# Designing a nanobody against a TfoX N-terminal domain protein

How does a binder cover a surface where charged and oily groups lie side by side? The target, a TfoX N-terminal domain-containing protein from Anaerolineae, poses this problem at a helical site that mixes aspartate and glutamate with valine, leucine and isoleucine. Shielding hydrocarbon from water is generally favorable, while stripping water from a carboxylate is costly.

Target sequence: MIHNDIVEDLEVVLRVALSQVAPDAVLMTKRMFGGAGFFVYGKIFAAWFRNDRLSLKLSEIDREYLLSLDDTAQSMMSAYIDVPTAWLTDPDALAPWLERSLAYSVKGK

Starting nanobody (VHH): QVQLQESGGGLVQAGGSLRLSCAASGSRVVLFRITWYRQAPGKQREWVATMRLRGELEYASSVEGRFTLSRDNAKNTVYLQMNSLKPEDTAVYYCNLRFLGTSYWGQGTQVTVSS

Co-folded model of the target and the binder:
């Protein structure tokens, strides 16, 4: 019997895409928000809020751009946007946005 | 768009071996739960083996110890090594890649085991 753990699936998604833009980063996961938070360099940059979505912490400009795309949504936390589900199996699409998220989250804006 | 191509099937005598391949394009196999199924004529599709995203393996009792599921991320290809084949292993074998609610299937490859 195979158990489906979306947090485990999202960890793999993030590791594959991170290898393209931050290959030395070590991904850490913490259960929080009633869901999960994803950290590199001790800073949260992405989260799962108990839906079938991955949310990225992003600048206001980047959030506004993502909300103009199909299959995105404002998450329950104001700094986070649910990315398109198609990006979860498309690391070339996801990786640049992980880079933007890391720049925002790690630089302390 | 994810596309899968199975290969490696054929006719083999009982006790022989085959290695099935499932080559993927349009995404990376490491992102998926990988499952092989098989279907003999007139029978329901049967689960054979699964690899979870973290690499954990499970096998149907009918094939455990004889079949080995593996993944080559550099070649973006999944393999099913089938040893000690029996006539009851005769079926069309299908590769399935699944992420959340989405599945991708190959067209299948025929395996025929003669006595």
């Amino acid at each position: 019997m195979i158990h489906n753990d979306i947090v485990e699936d999202l960890e793999v998604v993030l590791r594959v895409a991170l290898s393209q833009v931050a290959p030395d980063a070590v991904l850490m996961t913490k259960r929080m928000f009633g869901g999960a938070g994803f950290f590199v360099y001790g800073k949260i940059f992405a989260a799962w809020f108990r839906n079938d979505r991955l949310s990225l912490k992003l600048s206001e400009i980047d959030r506004e751009y993502l909300l103009s795309l199909d299959d995105t949504a404002q998450s329950m936390m104001s700094a986070y946007i649910d990315v398109p589900t198609a990006w979860l199996t498309d690391p070339d699409a996801l990786a640049p946005w992980l880079e933007r998220s890391l720049a925002y989250s790690v630089k302390g804006k | 768009q994810v596309q899968l191509q199975e290969s490696g099937g054929g006719l083999v005598q009982a006790g022989g071996s085959l290695r099935l391949s499932c080559a993927a394009s349009g995404s990376r196999v490491v992102l998926f739960r990988i499952t092989w199924y098989r279907q003999a004529p007139g029978k329901q599709r049967e689960w054979v083996a699964t690899m979870r995203l973290r690499g954990e393996l499970e096998y149907a009792s009918s094939v455990e110890g004889r079949f080995t599921l593996s993944r080559d991320n550099a070649k973006n290809t999944v393999y099913l090594q089938m040893n000690s084949l029996k006539p009851e292993d005769t079926a069309v074998y299908y590769c399935n890649l699944r992420f959340l609610g989405t599945s991708y299937w190959g067209q299948g490859t025929q395996v025929t085991v003669s006595s």

Every structure and binding outcome here is computed, and none comes from an experiment. Residues are numbered sequentially along each chain, without an antibody numbering scheme. Each trial modifies the baseline, the best design so far. At first this is the starting nanobody, which the prediction cannot place reliably on the target.

## Trial 1

Q: What do V30I, L31F and R33G do together in the binder's first binding loop, CDR1?

A: They give a predicted loss. Neither design has a dependable pose, so contacts cannot explain the result, and no single substitution can be blamed.

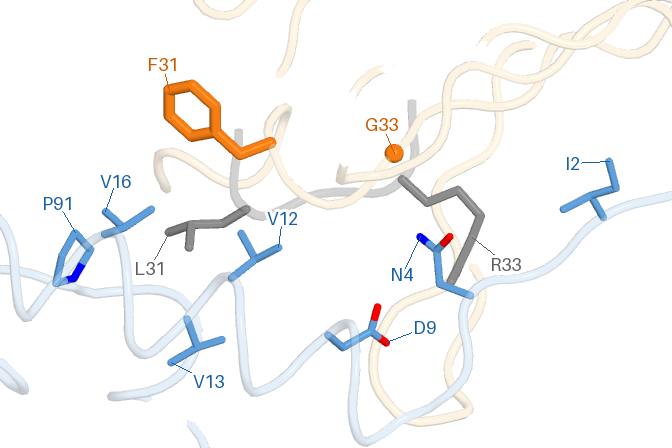
L31F and R33G near target D9, V12, V13 and V16, with old side chains in gray, new ones in orange and target residues in blue. The close-ups each come from a single predicted structure, whose polar contacts are dashed; only those that persist from model to model count as bonds in the text.

## Trial 2

Q: How does T50K, in CDR2, fare?

A: It brings a large predicted gain and joins the baseline. The binder now has a defined pose, yet K50 makes no consistent contact with the target. Added positive charge may suit the acidic site, or lysine may influence the loops, but both ideas are inferences.

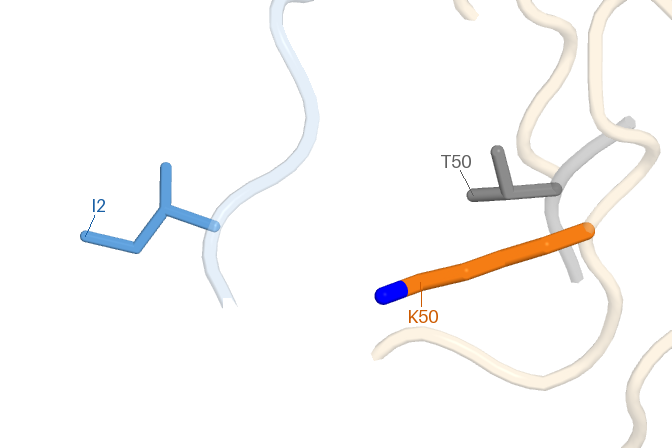
T50K, shown with target I2.

## Trial 3

Q: What follows from L31I and F32Y in CDR1, combined with F99L in CDR3?

A: The variant is far inferior by the score and is discarded. In the baseline, L31 rests against target V12, V13, V16, T89 and P91, F32 against T89, and F99 against V13, L88 and T89. These substitutions look conservative, but together they leave no reliable pose, and this trial cannot separate their effects.

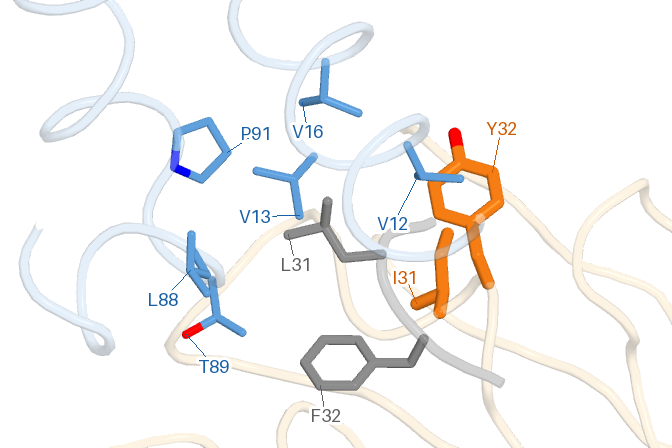
L31I and F32Y laid onto the earlier design's pose, beside target V12, V13, V16, T89 and P91.

## Trial 4

Q: What is the effect of R33K, which keeps the positive charge in CDR1?

A: The predicted effect is negative, so arginine stays. R33 lies against target D5 and forms salt bridges with D5, E8 and D9, whereas lysine only grazes D9. Binder R28 gains packing against target P91 without making up the difference. Arginine's longer reach and broad guanidinium group probably serve clustered carboxylates better than lysine's amine.

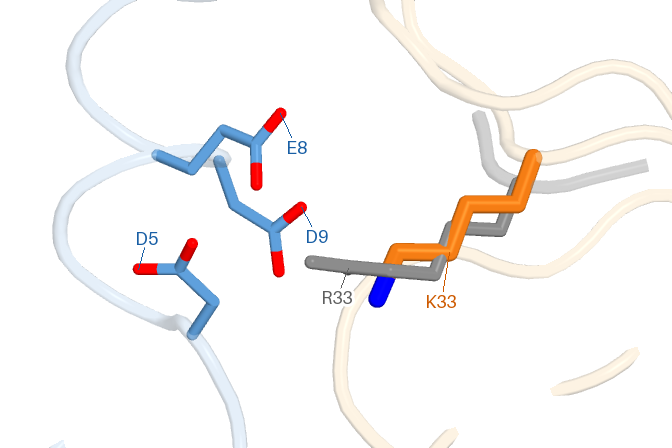
R33K beside target D5, E8 and D9.

## Trial 5

Q: What does F99L do on its own?

A: It comes out ahead in the prediction and is carried forward. F99 contacts target V13, L88 and T89, while L99 contacts D9 and V13. Neighboring binder L100 also gains packing against target L10 and L88, which suggests that the smaller side chain lets CDR3 settle more closely. The loss in trial 3 therefore seems to involve its CDR1 substitutions.

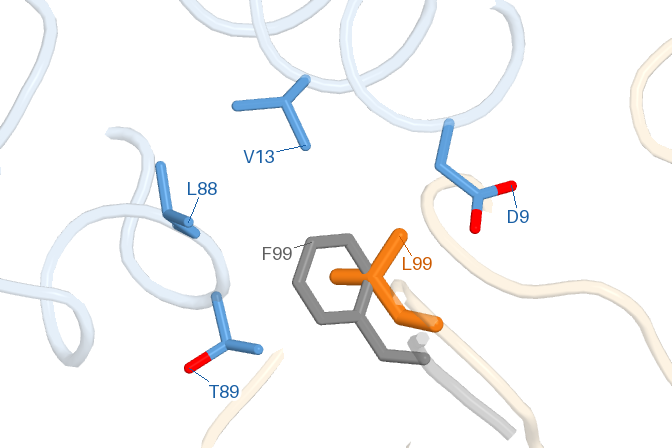
F99L among target D9, V13, L88 and T89.

## Trial 6

Q: What happens when R33E reverses the charge at this CDR1 position?

A: The result is a large predicted loss. R33 pairs with target D5, E8 and D9 and hydrogen-bonds to the D5 backbone. Glutamate holds no lasting contact, presumably because those acids repel it. A new salt bridge from binder R54 to target E8 does not compensate.

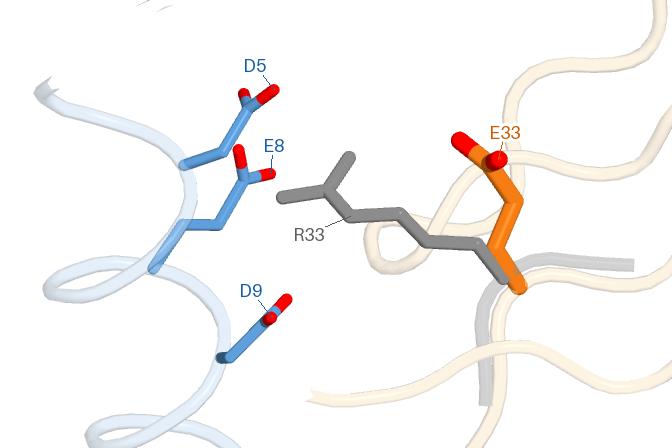
R33E with target D5, E8 and D9.

## Trial 7

Q: How does the design respond to L31P in CDR1?

A: It comes out far behind in the prediction. Proline keeps none of leucine's packing against target V12, V13, V16, T89 and P91, and the binder moves. Binder F32 trades target T89 for R15, binder L53 and R54 reach target E11, and R33 loses its packing and backbone hydrogen bond at target D5. L31 thus appears to anchor the pose, though proline may also distort the loop.

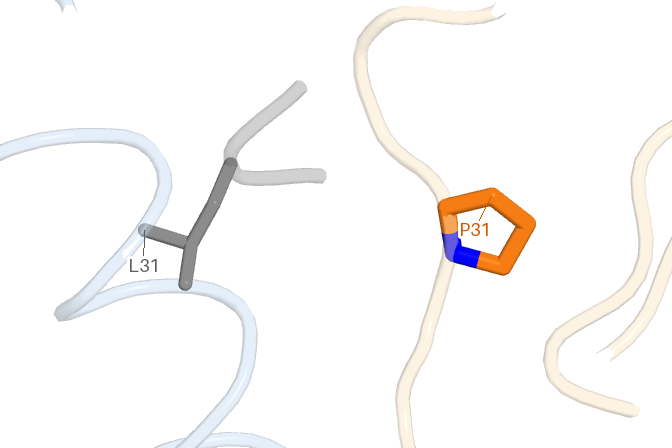
L31P, with the old binder laid onto the new pose and no target residue near enough to draw.

## Trial 8

Q: What comes of L99E in CDR3?

A: The predicted effect is strongly negative. L99 sits against target D9 and V13, and the glutamate variant cannot be placed with confidence. A carboxylate here would probably face both a like charge and a nonpolar surface.

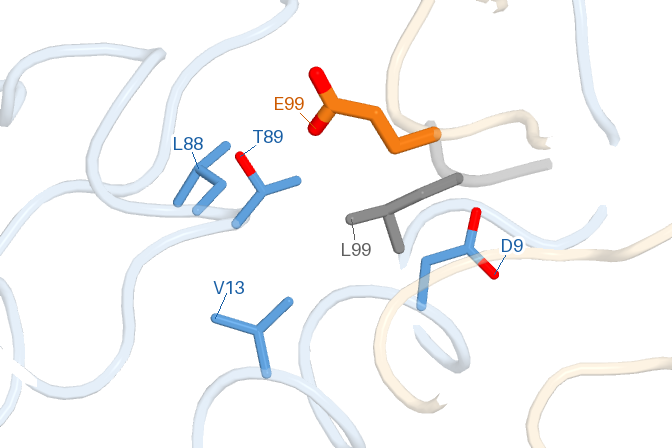
L99E near target D9, V13, L88 and T89.

## Trial 9

Q: How does the shorter acid, L99D, compare with the baseline?

A: It is far inferior by the score, so L99 remains. Leucine's contacts with target D9 and V13 again give way to an uncertain pose. Similar results with both acids point to charge or polarity more than length.

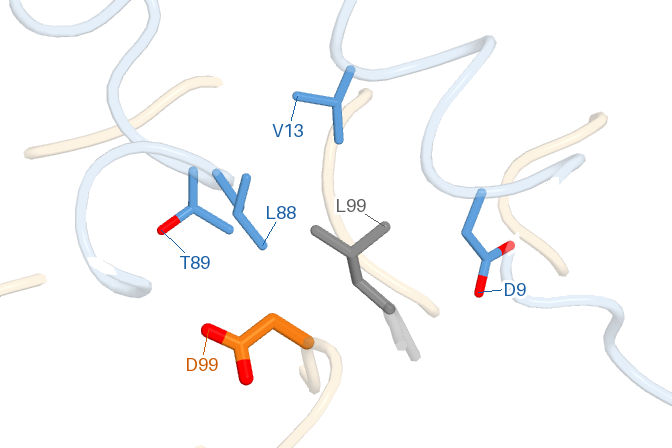
L99D near target D9, V13, L88 and T89.

## Trial 10

Q: What does V30I do alone in CDR1?

A: The prediction is essentially unchanged, and the baseline stands. Valine and isoleucine both just brush target V12 and V16. This suggests that the loss in trial 1 owes more to L31F, R33G or both.

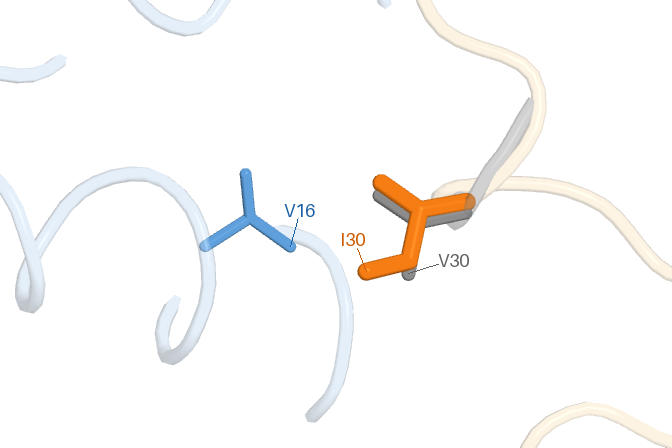
V30I beside target V16.

## Trial 11

Q: What results from R28P in CDR1 with R52T and L57T in CDR2?

A: The set yields a predicted gain, and all three enter the baseline. R28 only skims target P91 and D92, whereas P28 packs against P91. Binder positions 52 and 57 have no persistent target contact before or after. The meeting of proline rings is a plausible contributor, but no substitution is isolated.

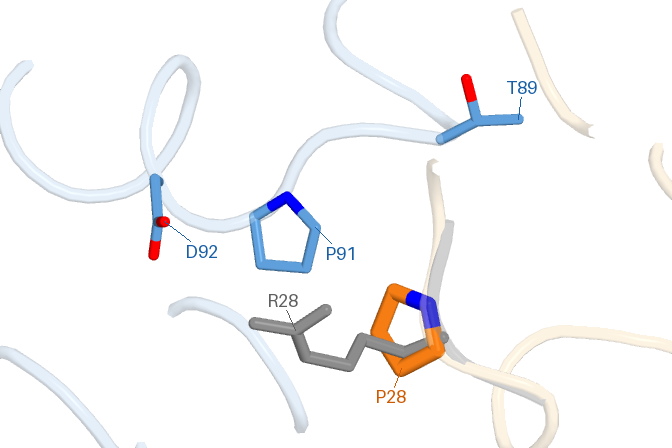
R28P with target T89, P91 and D92.

## Trial 12

Q: How do F32Y in CDR1 and T102V and S103D in CDR3 fare together?

A: They come out level in the prediction and are not kept. Y32 touches target T89 more lightly than F32 does, and binder framework residue V2 loses its packing there. Positions 102 and 103 make no regular contact in either design. Some loosening around T89 seems tolerable.

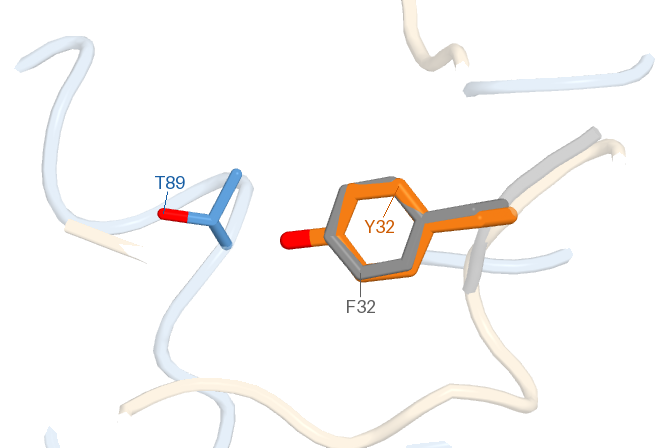
F32Y beside target T89.

## Trial 13

Q: What is the effect of P28T, L53R and L100I, one in each CDR?

A: The predicted effect is about neutral, leaving the baseline in place. T28 only grazes target V16 and P91. L53 lies against target E8, D9 and V12, while R53 gives up E8 and adds a salt bridge to D9. I100 keeps leucine's contacts with target I6, D9 and L10 but exchanges L88 for D52. The effects may each be small, or they may cancel.

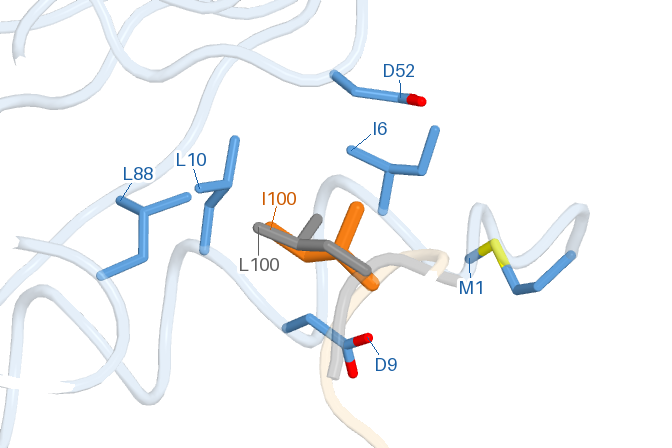
L100I among target I6, D9, L10, D52 and L88.

## Trial 14

Q: What happens when L100N puts an amide in CDR3?

A: The variant comes out behind in the prediction. N100 retains contact with target I6 and L88, keeps its backbone hydrogen bond to D9, and adds a hydrogen bond to the backbone of target D52. It loses leucine's packing against D9 and L10, however. The new polar bond apparently does not repay the lost nonpolar coverage.

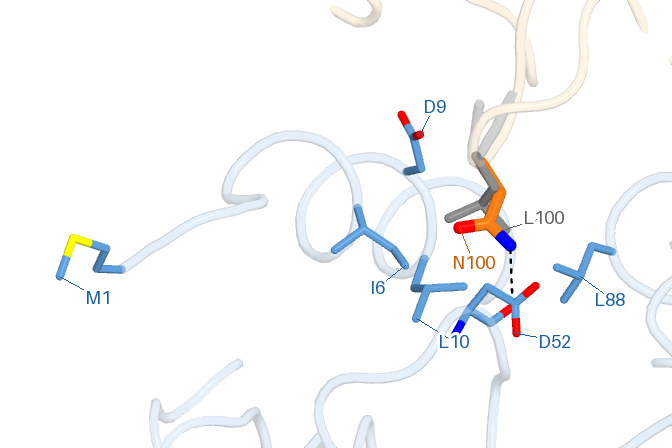
L100N among target I6, D9, L10, D52 and L88.

## Trial 15

Q: What does S103D do by itself in CDR3?

A: It roughly ties by the score and is not adopted. Neither residue engages the target consistently. Set beside positions 33 and 99, this suggests that the cost of an acid depends on where it sits.

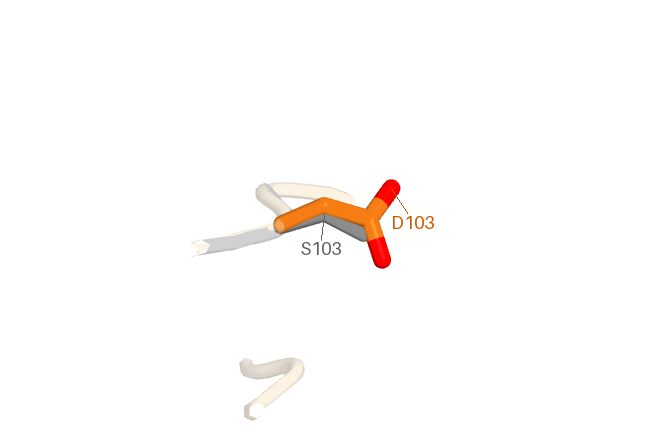
S103D, with no target residue close enough to draw.

## Trial 16

Q: How does V29I, in CDR1, compare?

A: There is no appreciable predicted gain or loss, and V29 stays. Neither side chain holds a contact with the target, so the extra carbon likely has nothing there to cover.

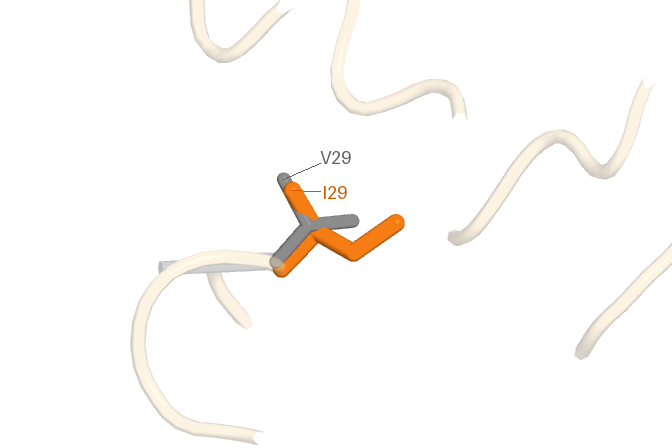
V29I, with no target residue within drawing range.

## Trial 17

Q: What follows from L31I in CDR1, L53I in CDR2 and G101P in CDR3?

A: A large predicted loss follows. I31 keeps target V12, V16 and T89 but loses V13 and P91, I53 loses target D9, and P101 makes a glancing contact with target D52 that glycine lacks. Binder R33 loses its packing and salt bridge with target D5, and V2 leaves T89, although R54 gains a salt bridge to E8. L31I also appears in trial 3, which casts suspicion on branching close to the backbone at position 31, but neither trial isolates it.

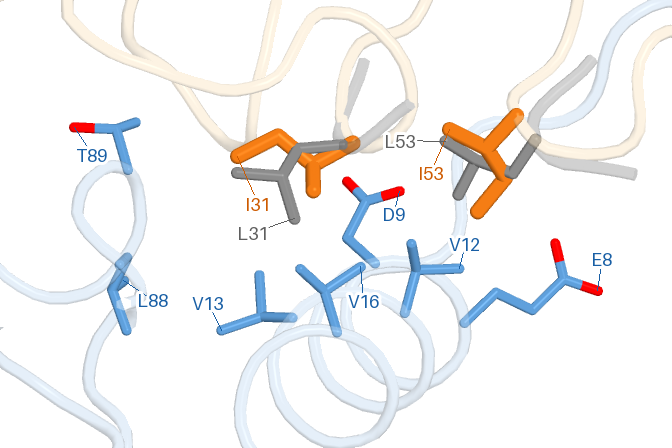
L31I and L53I near target E8, D9, V12, V13, V16 and T89.

## Trial 18

Q: What does G26Y do by adding an aromatic ring to CDR1?

A: The design is about equal by the score, and glycine is retained. Both residues make only marginal contact with target T89, so the ring seems to add little at this edge of the interface.

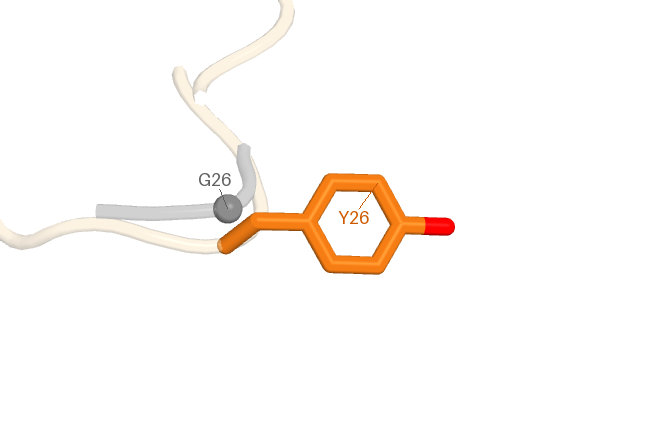
G26Y, with no target residue near enough to show.

## Trial 19

Q: How does L100F, in CDR3, fare?

A: It comes out far behind in the prediction. F100 keeps leucine's packing against target I6, D9, L10 and L88 and the backbone hydrogen bond to D9, and it also reaches V13. Elsewhere, binder V2 loses target T89, and R33 loses its hydrogen bond to the D5 backbone. The bulkier ring may nudge the binder out of position, so that more local contact means a poorer overall fit.

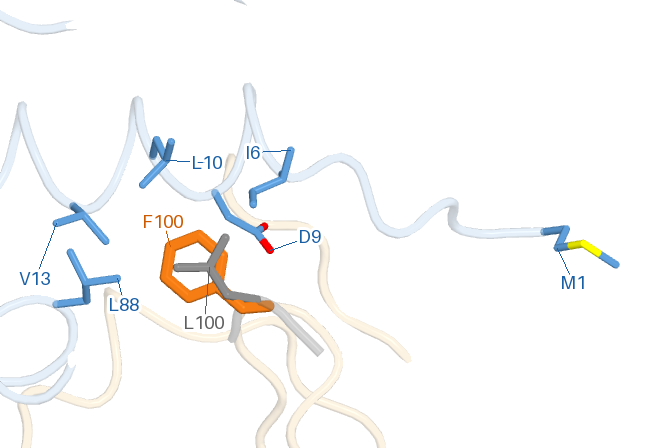
L100F among target I6, D9, L10, V13 and L88.

## The resulting design

The best design is the baseline set in trial 11, carrying R28P, T50K, R52T, L57T and F99L. It is far superior to the start by the score, and its interface is predicted with confidence.

Final sequence: QVQLQESGGGLVQAGGSLRLSCAASGSPVVLFRITWYRQAPGKQREWVAKMTLRGETEYASSVEGRFTLSRDNAKNTVYLQMNSLKPEDTAVYYCNLRLLGTSYWGQGTQVTVSS

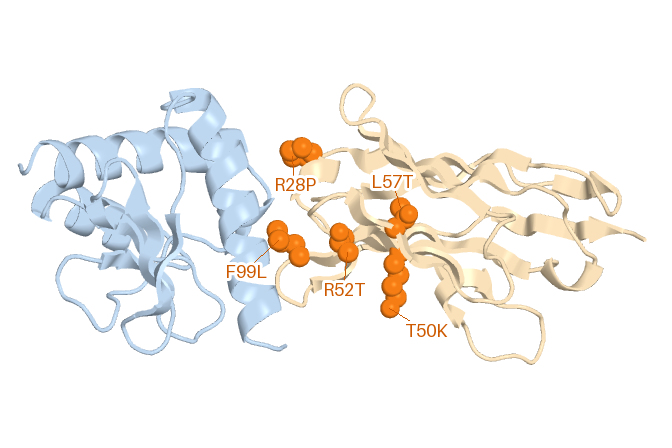
The final complex, with the target in pale blue, the binder in pale orange and side chains that differ from the start as orange spheres.

## What this target wants from a binder

The predictions favor arginine at binder position 33, facing target D5, E8 and D9, with leucines covering the nonpolar surface nearby. L31 spans target V12, V13, V16, T89 and P91. L99 meets D9 and V13, and L100 covers I6, L10 and L88 while its backbone bonds to D9.

Around this core, binder L53 lies on target E8, D9 and V12, P28 meets P91, and V2, S27 and F32 gather at T89. The predictions also favor K50, for reasons the contacts do not reveal. Binder positions 26, 29, 30 and 103 are indifferent to the substitutions tried.

The predictions disfavor lysine or glutamate at 33, proline at 31, acids at 99, and asparagine or phenylalanine at 100. They also prefer leucine to phenylalanine at 99. Isoleucine and phenylalanine at 31 appear only in losing combinations and are best treated with caution.